Biochemist: Which surface of the target does this nanobody cover? The target is a glycohydrolase toxin TNT-related protein from Buchananella hordeovulneris, possibly just one domain of it.

Target sequence: MEEVSVNWAPNRGLIPGTEQLFTRLADFTAAFGDIVDRVGHPGGRFFEVQVNGRPLTIGQRAIDPRRAVEPLYRYRIVDLPPGWAIRVGTIAPALGGRGGGTQIQILDQLGGAKTALALVDKGVLVSWPTSR

Starting nanobody: QVQLVESGGGLVQPGGSLRLSCAASGINFRASVMGWYRQAPGKQRELVARSFSVKYLNYADSVKGRFTISRDNDKSTVYLQMNSLKPEDTAVYYCNIASSDDEEDEPEYSWGQGTQVTVSS

Folding the sequences together gives this model.
Amino acid sequence: MEEVSVNWAPNRGLIPGTEQLFTRLADFTAAFGDIVDRVGHPGGRFFEVQVNGRPLTIGQRAIDPRRAVEPLYRYRIVDLPPGWAIRVGTIAPALGGRGGGTQIQILDQLGGAKTALALVDKGVLVSWPTSR
Amino acid sequence: QVQLVESGGGLVQPGGSLRLSCAASGINFRASVMGWYRQAPGKQRELVARSFSVKYLNYADSVKGRFTISRDNDKSTVYLQMNSLKPEDTAVYYCNIASSDDEEDEPEYSWGQGTQVTVSS
């Protein structure tokens, strides 16, 4: 008999003890810069921080390797409204990837993680034009 | 489907204490942001206390030092310990849980039905 575990990853797929919360944009950007990206469509709520202007590898993101063919969407964080927060953590190993990338979510006043679409609409993120 | 069960409200004299509980099911509780909000008659609902995680907590200025939010991830329950209660704390108190672990779509917010807290002599 096989018992299937719950679909949710332990600690949201993050290494325990690595969580940080930022309520001031300037503090976040001093630590991580202002460029984040996402593999996959902008209806998602998880972003990864770029290191030295470069996207993380699929392994550093610890996502399904089949997603390597999905488009990469890049954004600049330009505002953090009062009462909102950026939740940060280090990605744990999963799906054959070693992890180690920095993942974020942007949370509204109720703590809801907003999609890239909603964040662009709100003026929190500016979508990056197609790469040149 | 998220379900929230609130308890612990009631009538108490000024200076007294109450402990509110909100048990959640149908959600990845550890990943969720939880909070207590209150609404007095004729006023807008306002934040009382919010837990982003076990470690990161946020309080309204009017309740700092008197109220403590906590969570028990193993029981999927968030608590509000309310000490040194004042008449101005009289309100309906609501538990809110924001789901942030869905793969896609806008966050879902779940609200309890509310529990009355009345502080009067």

Structural biologist: It covers a patch of strands and loops. Numbering sequentially along each chain, CDR2 lies against target E19 to L21, A85, R87 and L107. CDR3 and the framework meet the target's D108 to G112 loop, and CDR3 also reaches target W8, H41 and R45. All the structures here come from modelling, and their effects on binding are computed, not measured.

Biochemist: What happens with Y56L in CDR2 and D101L in CDR3?

Structural biologist: The modelled interaction gets stronger, and this design becomes the parent sequence. Y56 lies against target E19, Q20 and L21 and hydrogen-bonds to the E19 backbone; leucine keeps only the packing on E19 and Q20. Position 101 loses its contact with target W8. The pose shifts, and binder S100 gives up hydrogen bonds to target R87 and Q105. These losses don't explain the gain, and neither edit can be credited alone.

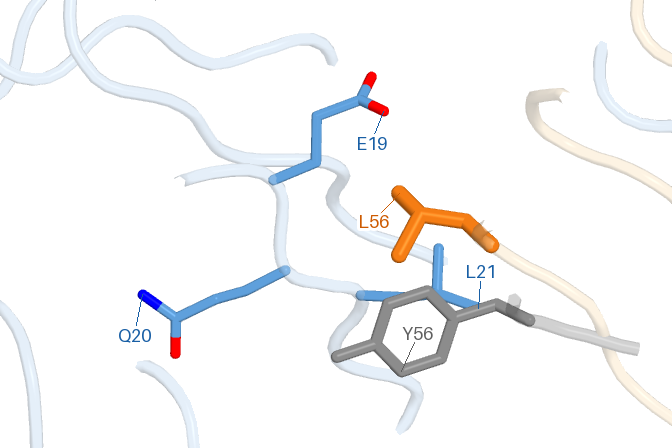
Y56L beside target E19, Q20 and L21, with the old side chain gray, the new one orange and target residues blue. Only one of the repeated predictions is pictured each time, with dashes for its possible hydrogen bonds; some don't hold up in repeat predictions, and the text doesn't count them.

Biochemist: And D102P, in CDR3?

Structural biologist: Predicted binding is improved, so the proline is carried forward. Both residues only graze target R45. Proline may help by stiffening the loop or removing a charge, but the contacts don't settle it.

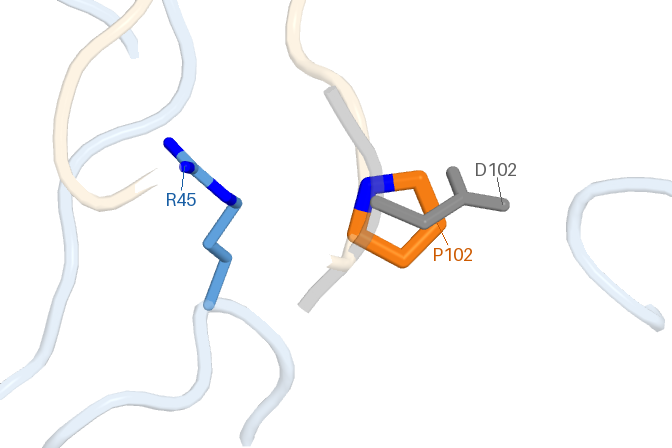
D102P near target R45.

Biochemist: What about V54A with N58E, both in CDR2?

Structural biologist: The pair is computed to be unfavorable and is dropped. Neither valine nor alanine at 54 has a lasting target contact. N58 brushes target L21 and T23, while glutamate brushes only T23. A charge may be unwelcome beside that leucine, though either edit could be responsible.

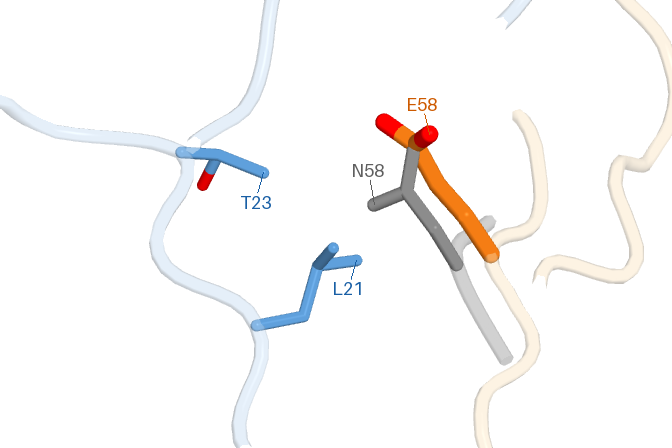
N58E near target L21 and T23.

Biochemist: How do A98M and S100E fare in CDR3?

Structural biologist: This design is expected to be a much weaker binder, and the parent sequence stays. There, A98 sits against target G111, while S100 rests on target A113 and hydrogen-bonds to its backbone. The edited nanobody has no reliable pose. Small side chains suit a close approach to backbone, so crowding by either replacement is a plausible cause.

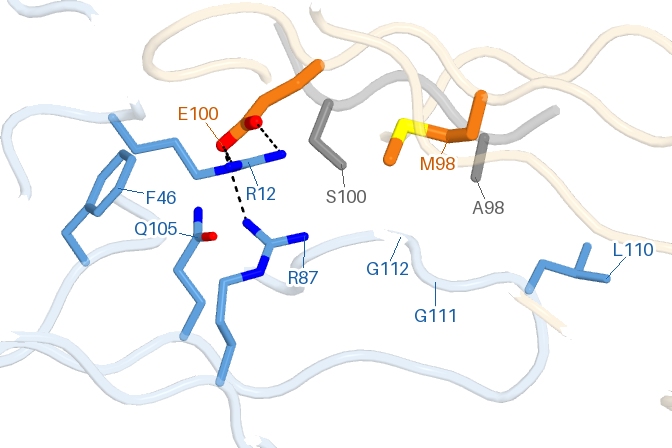
S100E and A98M with target R12, F46, R87, Q105 and L110 to G112.

Biochemist: What does S100P do by itself?

Structural biologist: It is expected to hurt, so serine stays. Both the packing and the hydrogen bond with target A113 disappear. Proline has neither a hydroxyl nor a backbone NH to donate, which suggests that this position benefits from a small hydrogen-bonding residue.

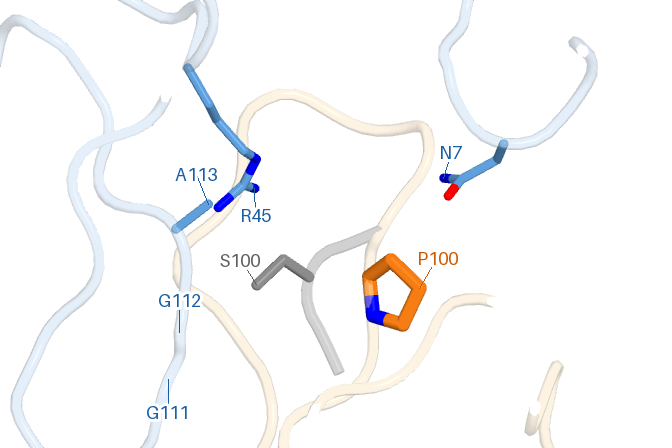
S100P with target N7, R45 and G111 to A113.

Biochemist: And A31G, in CDR1?

Structural biologist: Predicted binding is essentially unchanged, and alanine is kept. It only skims target R12, and glycine makes no steady contact, so there seems little to lose.

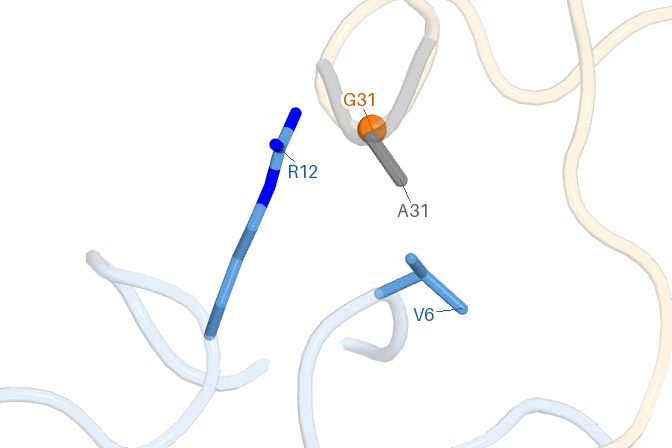
A31G near target V6 and R12.

Biochemist: What about reversing a CDR3 charge with E106K?

Structural biologist: The modelled interaction gets much weaker, and the edit is discarded. E106 forms a salt bridge with target K114, whereas lysine finds no partner and would be expected to repel it. Binder S100 trades target A113 for R87 and Q105, and binder P102 settles on target R45, while binder L56 leaves target Q20. The broken charge pair probably helps anchor CDR3.

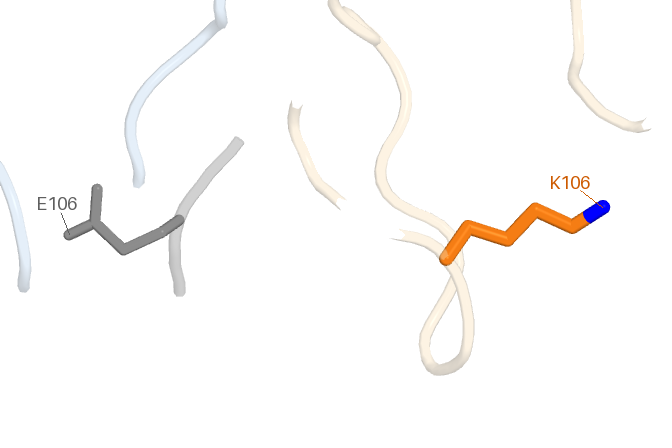
E106K, with the old binder laid onto the new pose and no target residue close enough to draw.

Biochemist: How does N58E do alongside E104D in CDR3?

Structural biologist: That combination is computed to be strongly unfavorable, so neither is kept. Position 58 stays in faint contact with target L21 and T23. The backbone of E104 hydrogen-bonds to target R45, but the shorter aspartate merely grazes G43 and R45. Losing that bond may matter, although N58E appears in two weaker designs and could share the blame.

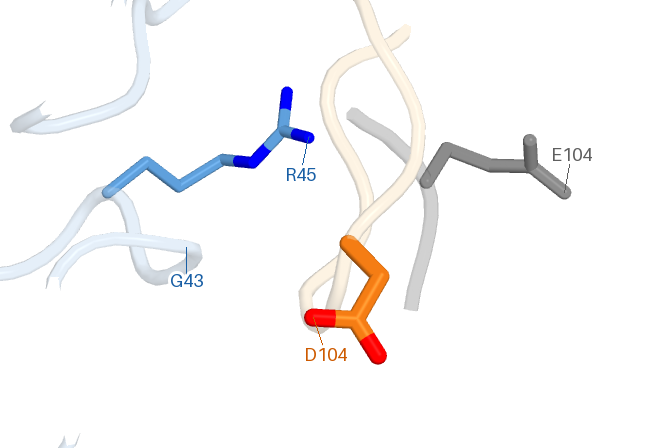
E104D near target G43 and R45, with the old binder laid onto the new pose.

Biochemist: What comes of F52I, in CDR2?

Structural biologist: It is expected to help, and it joins the parent sequence. Phenylalanine packs against target L21, A85 and L107, with a backbone hydrogen bond to R87. Isoleucine keeps L21 and L107, loses A85, and packs against R87 instead of bonding to it. Binder P102 also gains contact with target W8. A compact, branched side chain may fit better between the leucines and the arginine's aliphatic stem.

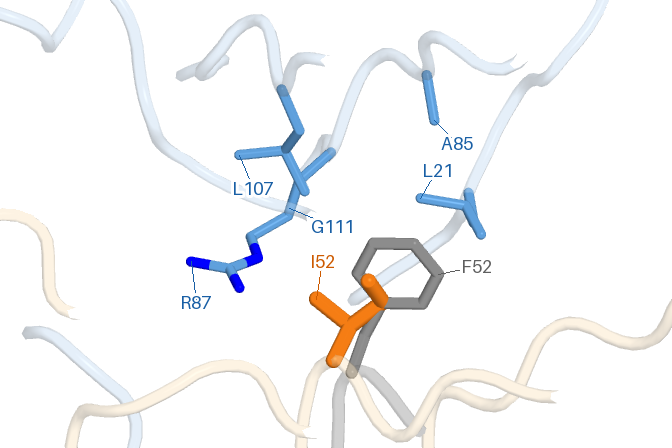
F52I among target L21, A85, R87, L107 and G111.

Biochemist: And its neighbor, with S53Y?

Structural biologist: Predicted binding is sharply reduced, so serine remains. It only just reaches target E19, whereas tyrosine packs against it. CDR3 rearranges too: the backbones of binder S100 and P102 bond to target R45 in place of L101's, binder E103 meets target F46, and P102 leaves target W8. The bulky ring may gain local contact at the expense of the overall fit.

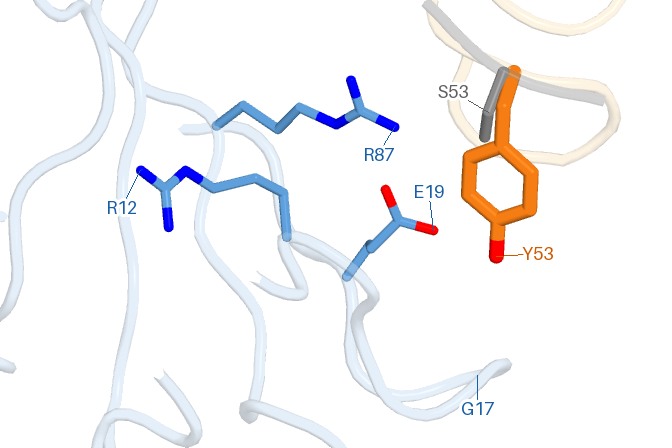
S53Y with target R12, G17, E19 and R87.

Biochemist: What about G26S and M34V in CDR1, together with E104Y and E108Y in CDR3?

Structural biologist: This design is expected to be a stronger binder, and all four are carried forward. Binder positions 26, 34 and 108 make no stable target contact before or after. E104, which by now packs on and hydrogen-bonds to target H41, gives way to a tyrosine whose backbone bonds to target R45. Binder L101 also comes to rest on target W8. A less acidic CDR3 might sit better, but no edit is isolated.

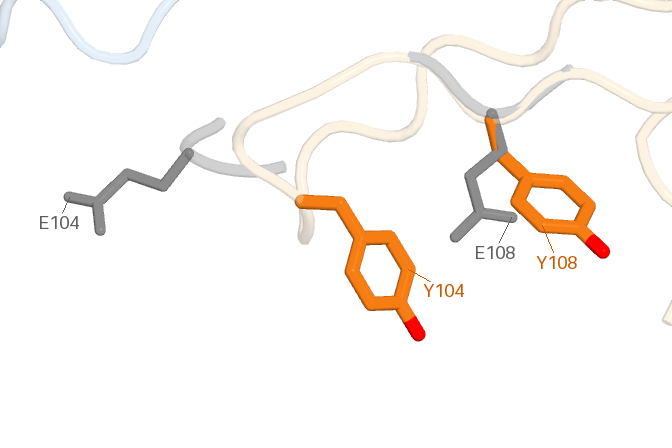
E104Y and E108Y, with the old binder laid onto the new pose and no target residue close enough to draw.

Biochemist: Does R30K in CDR1 make a difference?

Structural biologist: The modelled interaction stays about the same, and arginine is retained. Its salt bridge with target E3 vanishes with lysine. So does the packing of binder L101, P107 and Y109 on target W8, K114 and D108, respectively. The contacts don't explain why this costs so little.

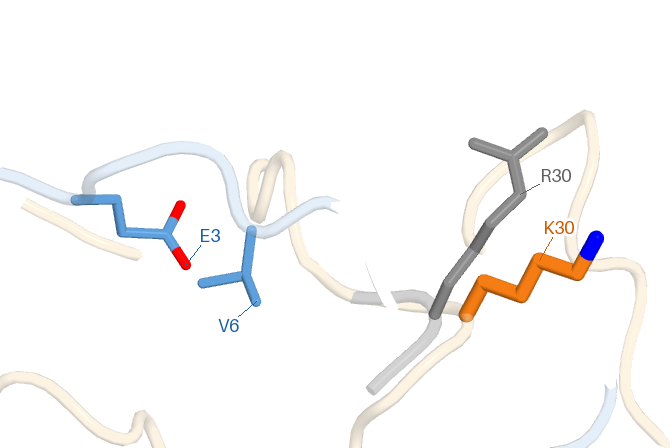
R30K near target E3 and V6.

Biochemist: And A31G in this parent sequence?

Structural biologist: It is computed to be neutral again and is not adopted. Alanine now packs against target V6 and W8, while glycine makes a backbone hydrogen bond to target R12 instead. One interaction may offset the other.

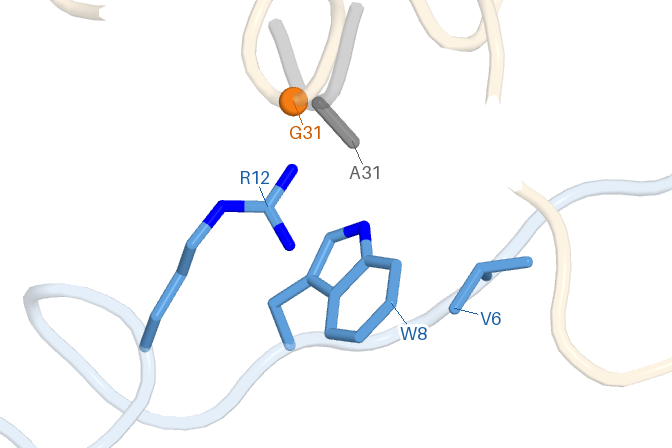
A31G with target V6, W8 and R12.

Biochemist: What does P107I do in CDR3?

Structural biologist: Predicted binding is reduced, so proline stays. Both residues lie against target G112 and K114, but with isoleucine, binder E106 loses its salt bridge to K114 and binder L101 its backbone bond to target R45. Proline probably holds the loop in a shape that positions those partners.

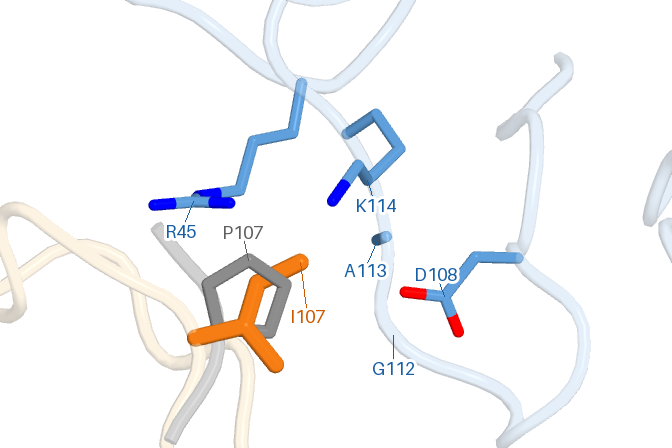
P107I with target R45, D108 and G112 to K114.

Biochemist: How about I52L and L56R in CDR2, plus L101F and P102I in CDR3?

Structural biologist: Together they are expected to hurt badly, and none is kept. In the parent sequence, I52 packs on target L21, R87 and L107, and L56 on target E19 to L21. L101 and P102 rest on target W8, with L101's backbone bonded to target R45. No trustworthy pose emerges after the edits. Disturbing both hydrophobic patches at once may be too much, but the culprit is unknown.

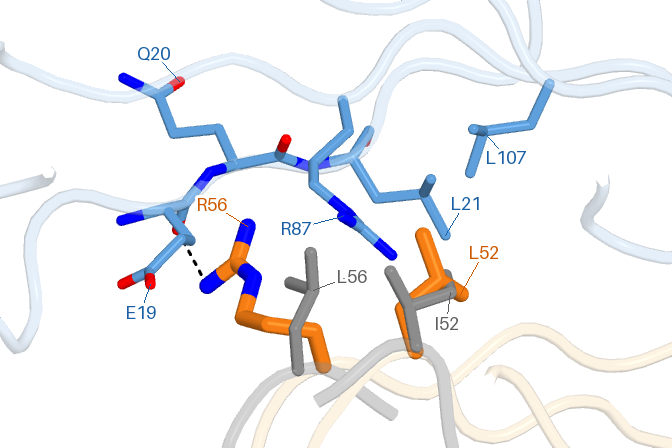
I52L and L56R with target E19 to L21, R87 and L107.

Biochemist: Which design is best overall?

Structural biologist: The one carrying G26S, M34V, F52I, Y56L, D101L, D102P, E104Y and E108Y. It is expected to be a much stronger binder than the start, though its modelled interface is only moderately confident.

Final nanobody: QVQLVESGGGLVQPGGSLRLSCAASSINFRASVVGWYRQAPGKQRELVARSISVKLLNYADSVKGRFTISRDNDKSTVYLQMNSLKPEDTAVYYCNIASSLPEYDEPYYSWGQGTQVTVSS

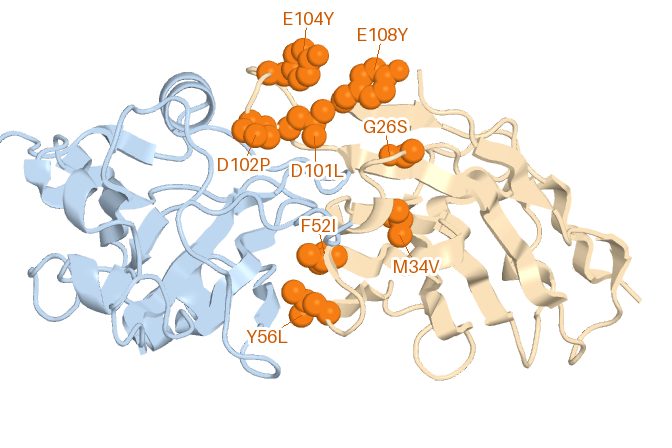
The final complex, with the target pale blue, the binder pale orange and side chains that differ from the start as orange spheres.

Biochemist: So what does this target want from a binder?

Structural biologist: The predictions favor hydrophobic side chains on two patches: binder I52 and L56 around target L21, and binder L101 and P102 on target W8. Along the target's D108 to K114 loop, they favor a small hydrogen-bonding residue at binder 100, an acid at 106 and proline at 107. Binder V33 and A98 sit on target G111, and binder Y37, Y109 and W111 surround target L110, though none of these is edited alone. Target R45 is held by the CDR3 backbone, so loop shape probably matters there.

Binder 30 and 31 tolerate conservative edits. The predictions argue against a bulky ring at binder 53, proline at 100 and a positive charge at 106, and more tentatively against enlarging 98 and 100 together or placing an acid at 58.